# Fitting a nanobody to an archaeal acyl-CoA hydrolase

A phenylalanine on one strand of the target, an archaeal acyl-CoA hydrolase, offers an aromatic ring amid many charged side chains. The starting nanobody meets it with CDR1 and CDR3.

Target: MANEDQKSWKDSYTAIERLVLPPDTNIFNALYGGRLVEWIDNVASIVSFKHSRRRTVTGSMDSIFFLSQIRMGDIVTMKGRINYVGKTTMEIEVDVFSEESLTGERKFATKAYLTYVAIDQNGKATSVPRLKLETEDDKRRFKEGEERSRERTAKLNSVKEEAKAYDLS

Starting nanobody: QVQLVESGGGLVQAGGSLRLSCGASGTDRPIDLMGWYRQASGKQRELVASIDTYGDPNYADSVKGRFTISRDNAKNTVYLQMNSLKPEDTAVYYCKALLFTRYGPEPYWGQGTQVTVSS

Modelled complex:
């Protein structure tokens, strides 16, 4: 019997479509990278909220590699799924597709990884439900997410140690 | 090294069916997008169908309603069920996989399998 504090990634899965409009684009009619990041963050925040049912804040975003330009008039589909949970943190993956609106031609535009932290009403980090791992793909994603989480933690600790070394107090 | 191995091609009469399979090996990373492309003699390679990790398919207009793509995420395998085959479906069919790694996107192609539809 599954623990009631465990949730499937399917319980928080979120997919959103947006039409790229002129205000979303630069002078060459390409979607601003910053606008796309905003849309990605919105999708991931919804996933984090649905999983935790707590207030959440963005903790980090990993580097994003764009495969192709997204143009004015394209349809952008963003699919957000939780991969990994720590004690208070959630790693969410957002897959981004673009589709030419008149032809239906679809391309995989990018993938993003975001980390969200659940917080209580006092702004302190609070625990999140565990993630139910039902398939081999679930387990593989969790293991990879855990590895990325350790890398993020090691990078943060390294930056903190460097900051201490440069302290001029 | 990711390797893709196609199977299931062959000769079939018009109106018949074939099922293509493509297995991926040599990776412990999730395959983000799998699909099928085809190239007829003297023509450019074109998308036939693709499917993401969520099972959501995308089809070329010329095959909608006749072909069905599916995947088994546990086996990293993609399938293409081709029904109501026409002579114009004759081509070499290539499997494609796209993986996003921490170093960026990495596309991989199979060697191809011949499908021949006779009238």
């Amino acid at each position: 019997m599954a623990n009631e504090d465990q949730k499937s990634w399917k319980d928080s899965y979120t997919a959103i479509e947006r039409l790229v409009l002129p205000p979303d684009t630069n002078i060459f009619n390409a979607l601003y990278g910053g606008r796309l990041v905003e849309w990605i963050d919105n999708v991931a925040s919804i996933v984090s909220f649905k999983h935790s049912r707590r207030r959440t804040v963005t903790g980090s975003m990993d580097s994003i590699f764009f495969l192709s330009q997204i143009r004015m008039g394209d349809i952008v589909t963003m699919k957000g799924r939780i991969n990994y949970v720590g004690k208070t943190t959630m790693e969410i993956e957002v897959d981004v597709f673009s589709e030419e609106s008149l032809t239906g031609e679809r391309k995989f535009a990018t993938k993003a990884y975001l980390t969200y932290v659940a917080i209580d009403q006092n702004g302190k980090a609070t625990s999140v439900p565990r993630l139910k791992l039902e398939t081999e793909d679930d387990k593989r994603r969790f293991k990879e997410g855990e590895e990325r989480s350790r890398e993020r933690t090691a990078k943060l600790n390294s930056v903190k140690e460097e900051a201490k070394a440069y302290d001029l107090s | 090294q990711v390797q893709l191995v196609e199977s299931g091609g062959g000769l079939v009469q018009a109106g018949g069916s074939l099922r293509l399979s493509c297995g991926a090996s040599g990776t412990d990373r999730p395959i983000d997008l799998m699909g099928w492309y085809r190239q007829a003699s003297g023509k450019q390679r074109e998308l036939v169908a693709s499917i993401d990790t969520y099972g959501d398919p995308n089809y070329a207009d010329s095959v909608k309603g006749r072909f069905t793509i599916s995947r088994d995420n546990a086996k990293n395998t993609v399938y293409l069920q081709m029904n109501s085959l026409k002579p114009e479906d004759t081509a070499v069919y290539y499997c494609k996989a796209l993986l996003f790694t921490r170093y960026g996107p990495e596309p991989y192609w199979g060697q191809g399998t011949q499908v021949t539809v006779s009238s």

All structures and binding effects here are computed rather than measured. Numbering is sequential along each chain and follows no antibody scheme.

## 1. Leu98 to Ile, Phe100 to Met

How do Leu98 to Ile and Phe100 to Met rate as changes to the starting nanobody, our first working design? Very harmful to binding, the prediction says.

Both original CDR3 residues rest against target Phe108, and Phe100 also reaches target Leu67, Thr110 and Lys111. The variant has no reliable pose. Shifting a branch point and removing a ring may spoil this packing, though their effects cannot be separated.

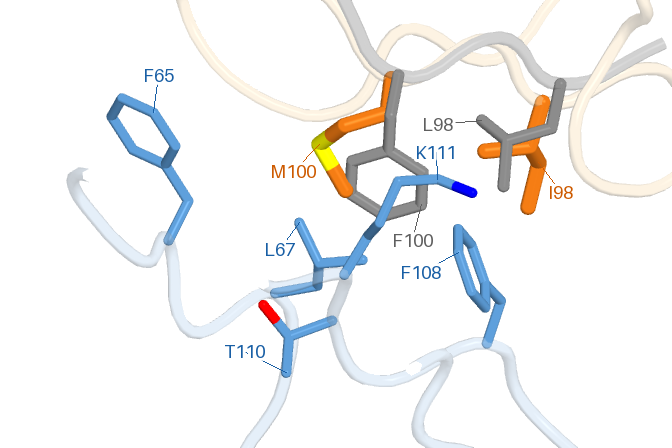
Leu98 to Ile and Phe100 to Met, with old side chains gray, new ones orange and target residues, including Phe108, blue. Here and below, any dashes link polar atoms that lie close in one sampled model; the discussion ignores those that don't recur across predictions.

## 2. Asp56 to Leu

Is Asp56 to Leu positive, negative or null for predicted affinity? Strongly negative.

In CDR2, Asp56 forms a salt bridge with target Lys79. Leucine cannot pair with that charge, which may explain why no convincing complex emerges.

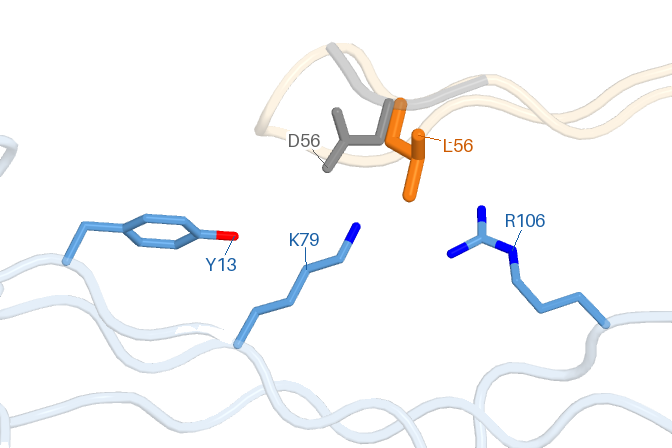
Asp56 to Leu, with target Tyr13, Lys79 and Arg106.

## 3. Asn58 to Tyr

Does Asn58 to Tyr weaken or strengthen modelled binding? Neither; it holds about steady.

Either CDR2 side chain lies against target Arg106. Tyrosine adds a hydrogen bond to the backbone of target Gly104. Elsewhere, binder Arg29 escapes the like charge of target Arg148, while binder Asn73 loses touch with target Asp137. Gains and losses may cancel, and Asn58 stays.

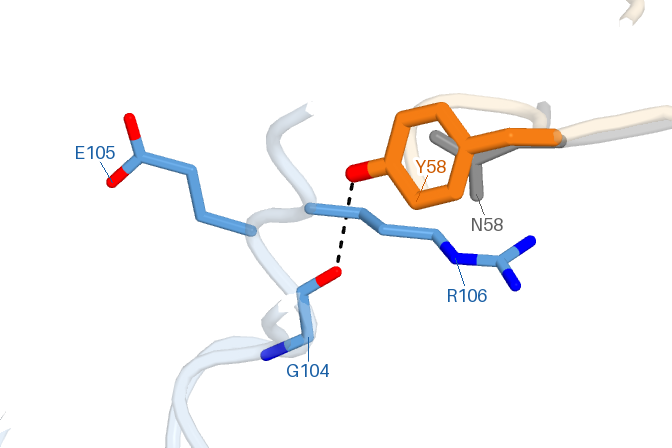
Asn58 to Tyr, with target Gly104, Glu105 and Arg106.

## 4. Leu33 to Met

Would you expect Leu33 to Met to help the nanobody engage its target? No, predicted engagement seems unaffected.

This CDR1 leucine touches target Phe108, and the longer methionine reaches target Phe97 too. The extra contact brings no evident benefit, so Leu33 remains.

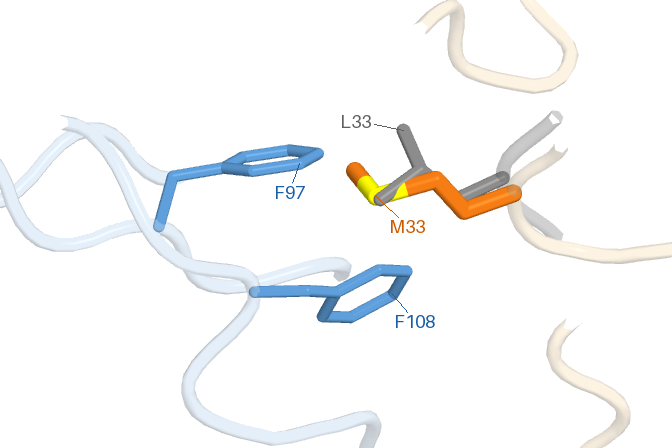
Leu33 to Met, with target Phe97 and Phe108.

## 5. Leu33 to Glu, Pro105 to Ile

With Leu33 to Glu and Pro105 to Ile, is the variant predicted to bind more tightly or more loosely than the working design? More loosely.

Leu33 originally meets target Phe108, and Pro105 in CDR3 meets target Phe65 and Leu67. The variant cannot be placed with confidence. A charge beside the aromatic ring, the loss of proline's rigidity, or both could be responsible.

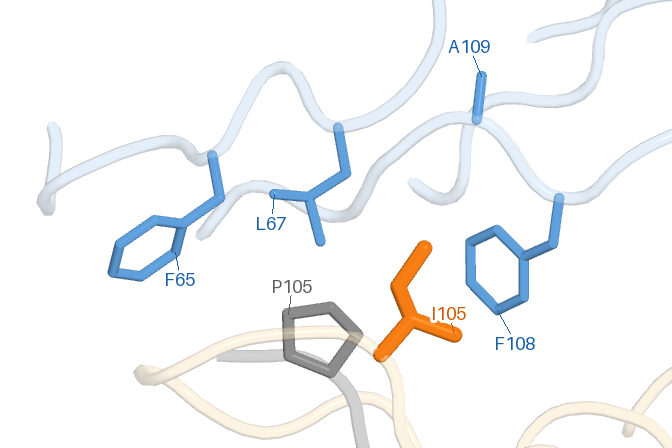
Pro105 to Ile, with target Phe65, Leu67 and Phe108.

## 6. Leu98 to Phe

How does Leu98 to Phe rate as a modification? Most likely harmful, by computation.

Leucine sits against target Phe108, whereas phenylalanine yields no dependable pose. Both are hydrophobic, which suggests that size and shape matter here.

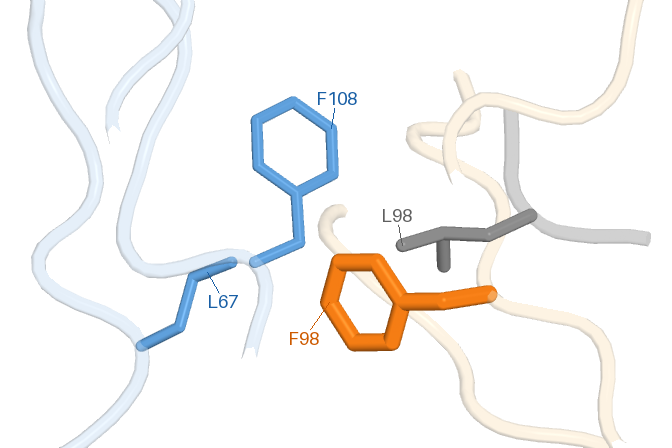
Leu98 to Phe, with target Leu67 and Phe108.

## 7. Asp32 to Leu, Leu98 to Gly

Are Asp32 to Leu and Leu98 to Gly together positive, negative or null for expected affinity? Heavily negative.

The mutations remove the CDR1 carboxylate that pairs with target Lys111 and a CDR3 side chain that covers target Phe108. No trustworthy pose remains, and either change could be the cause.

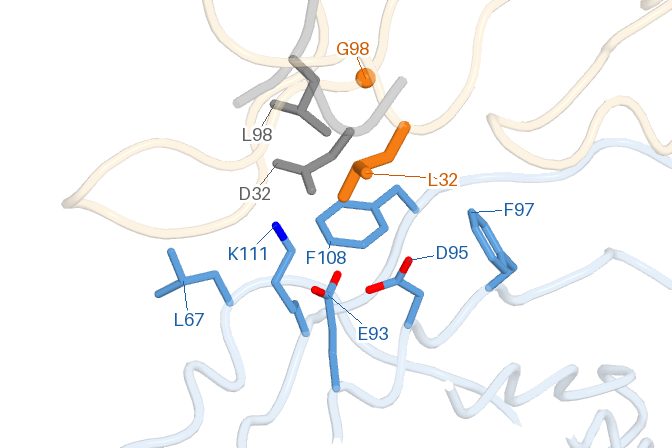
Asp32 to Leu and Leu98 to Gly, with target Phe108 and Lys111.

## 8. Phe100 to Asn

Does Phe100 to Asn weaken or strengthen binding? It is predicted to weaken it greatly.

The binder's ring lies against target Leu67, Phe108, Thr110 and Lys111. Small, polar asparagine probably cannot replace that broad nonpolar surface, and the variant's placement is uncertain.

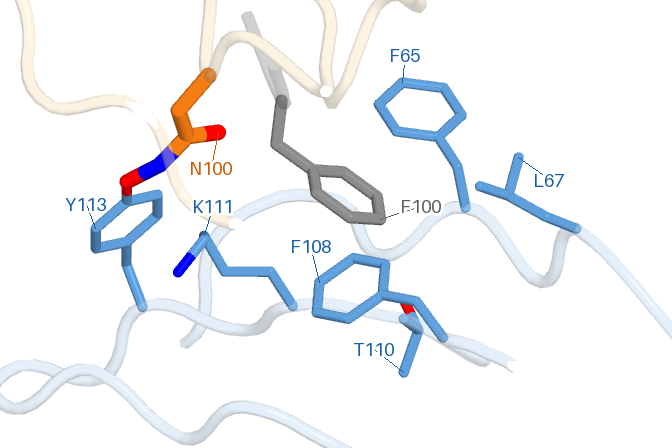
Phe100 to Asn, with target Leu67, Phe108, Thr110 and Lys111.

## 9. Tyr54 to Phe

Would you expect Tyr54 to Phe to help engagement? No, it is predicted to hinder it severely.

Tyr54 in CDR2 nestles among target Trp9, Tyr13, Lys79 and Arg81. Removing only its hydroxyl leaves no credible pose. A polar role is plausible, but the modelled contacts show only packing and do not explain the loss.

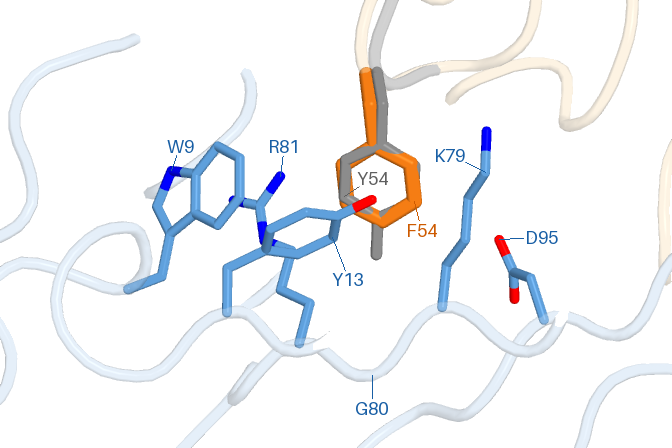
Tyr54 to Phe, with target Trp9, Tyr13, Lys79, Arg81 and Asp95.

## 10. Asp32 to Ser

Does the Asp32 to Ser variant bind more tightly or more loosely than the working design? More tightly, as modelled.

Aspartate forms a salt bridge with target Lys111 but sits near the target's acidic Glu93 and Asp95. Serine keeps the contact with target Phe108 and hydrogen-bonds to Lys111. Relief from repulsion seems to outweigh the lost salt bridge. Ser32 joins the working design.

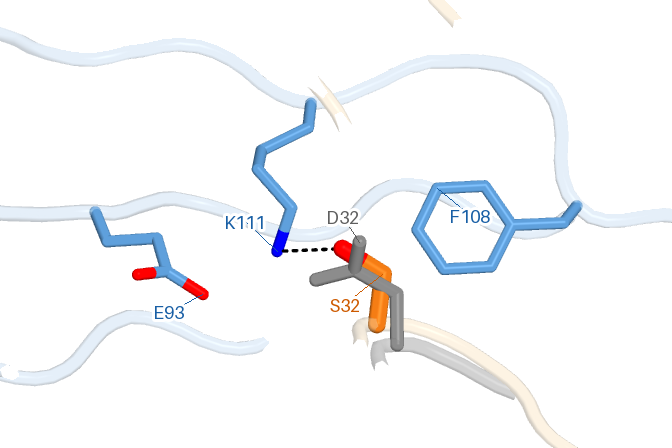
Asp32 to Ser, with target Glu93, Phe108 and Lys111.

## 11. Tyr54 to Ile, Phe100 to Leu

How would you rate Tyr54 to Ile with Phe100 to Leu? Very harmful to predicted binding.

The binder gives up one ring beside target Trp9 and Tyr13 and another against target Phe108 and Lys111. No reliable pose results. Aliphatic groups may fit these surfaces poorly, though neither mutation is tested alone.

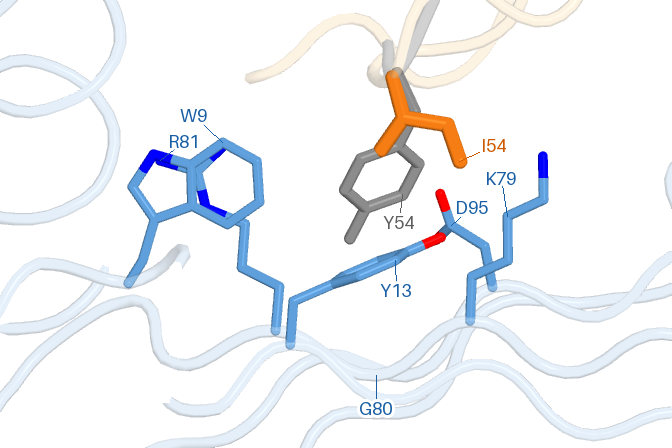
Tyr54 to Ile, laid onto the earlier design's pose, with target Trp9, Tyr13, Lys79 and Arg81.

## 12. Pro30 to Arg, Thr53 to Ser

Is Pro30 to Arg with Thr53 to Ser positive, negative or null for computed affinity? Positive, most likely.

Pro30 in CDR1 rests on the target's helical Arg140, Arg141 and Glu144. Arginine keeps those contacts and adds salt bridges to target Glu93 and Glu144, plus a backbone hydrogen bond to Glu144. These may outweigh the nearby positive charges of target Lys111, Arg141 and Arg148. In CDR2, serine preserves threonine's hydrogen bond to target Arg141. The gain belongs to the pair, and both are carried forward.

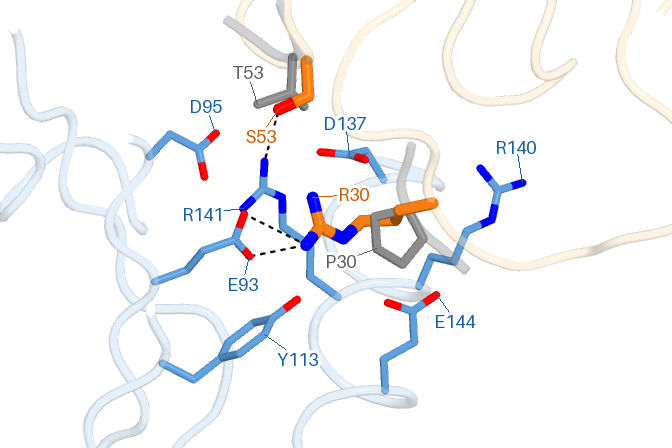
Pro30 to Arg and Thr53 to Ser, with target Glu93, Arg141 and Glu144.

## 13. Arg30 to Pro, Leu33 to Ile

Do Arg30 to Pro and Leu33 to Ile weaken or strengthen modelled binding? They weaken it.

Proline forfeits the salt bridges to target Glu93 and Glu144, while isoleucine touches target Phe97 as well as Phe108. Binder Asp28, Ser32 and Asn58 also lose contacts. Losing arginine is a plausible cause, but isoleucine may contribute.

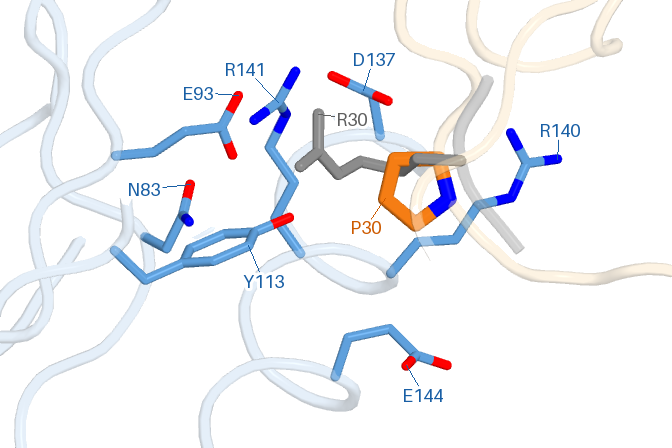
Arg30 to Pro, with target Glu93, Arg140, Arg141 and Glu144.

## 14. Asn58 to His, Phe100 to Ile

Should Asn58 to His and Phe100 to Ile help engagement? No, they are expected to hinder it badly.

Histidine keeps the contact with target Arg106. Isoleucine retains target Lys111 but loses Phe108. Binder Ser32 parts from both, and binder Pro105 trades target Phe65 for Phe108. The missing ring is the likelier cause, consistent with variant 8, although this pair does not isolate it.

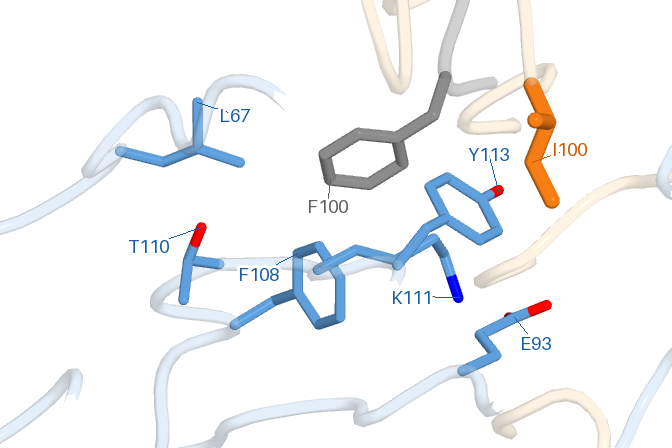
Phe100 to Ile, with target Phe108 and Lys111.

## 15. Arg30 to Leu, Asp52 to Trp

With Arg30 to Leu and Asp52 to Trp, is predicted binding tighter or looser than the working design's? Far looser.

Leucine cannot pair with target Glu93 and Glu144 as arginine does. Bulky tryptophan replaces a CDR2 aspartate that bridges to target Lys79 and touches Phe97. Lost charge pairs and crowding could both matter, but the variant has no dependable pose to inspect.

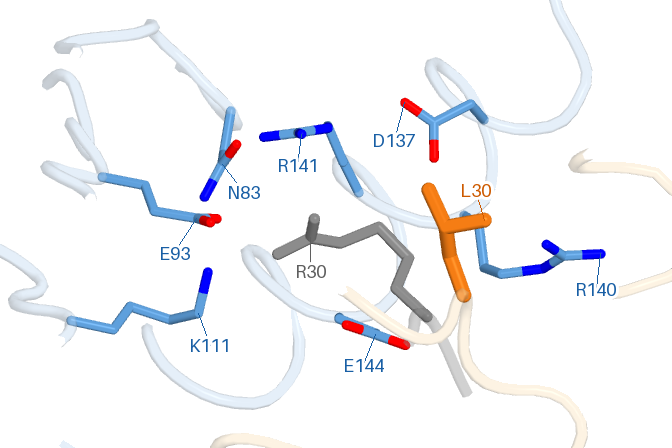
Arg30 to Leu, laid onto the earlier design's pose, with target Glu93 and Glu144.

## 16. Gly55 to Leu, Glu106 to Arg

How do the binder mutations Gly55 to Leu and Glu106 to Arg rate? Beneficial, according to the prediction.

Neither position, in CDR2 and CDR3 respectively, touches the target consistently before or after, so contacts do not explain the gain. Loop shape or overall charge might. Both mutations are kept.

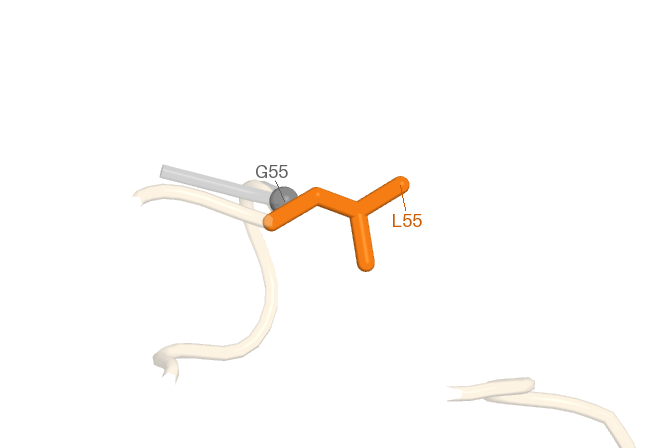
Gly55 to Leu, with no target residue near enough to draw.

## The resulting design

Variant 16 is the best overall, with a confidently modelled interface and far better predicted binding than the start. It carries Pro30 to Arg, Asp32 to Ser, Thr53 to Ser, Gly55 to Leu and Glu106 to Arg.

Final nanobody: QVQLVESGGGLVQAGGSLRLSCGASGTDRRISLMGWYRQASGKQRELVASIDSYLDPNYADSVKGRFTISRDNAKNTVYLQMNSLKPEDTAVYYCKALLFTRYGPRPYWGQGTQVTVSS

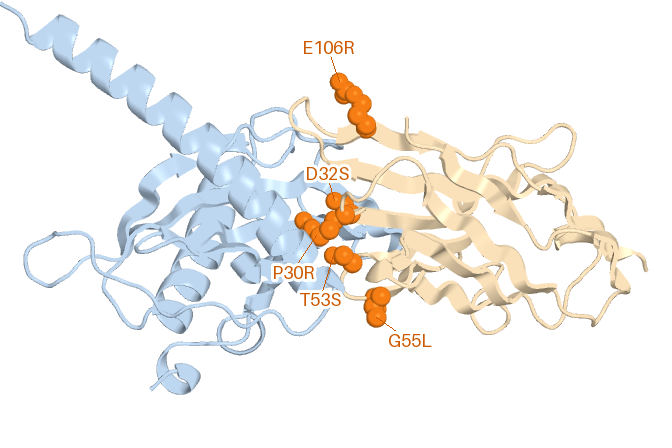
The final complex, with the target pale blue, the binder pale orange and side chains that differ from the start as orange spheres.

## What this target wants

Around target Phe108, the predictions favor nonpolar packing from binder Leu98 and the ring of Phe100, with binder Pro105 against target Phe65 and Leu67. In CDR2, they favor Tyr54, hydroxyl included, and acidic Asp52 and Asp56 facing target Lys79.

Where the target's charges mix, they favor small, neutral Ser32 on the binder beside target Lys111. They also favor binder Arg30 reaching target Glu93 and Glu144, together with binder Ser53 hydrogen-bonding to target Arg141.

The predictions argue against replacing the rings at binder positions 54 and 100, reshaping Leu98, removing the acids that meet target Lys79, or keeping an acid at binder position 32. Extra contacts from binder positions 33 and 58 bring no predicted gain on their own.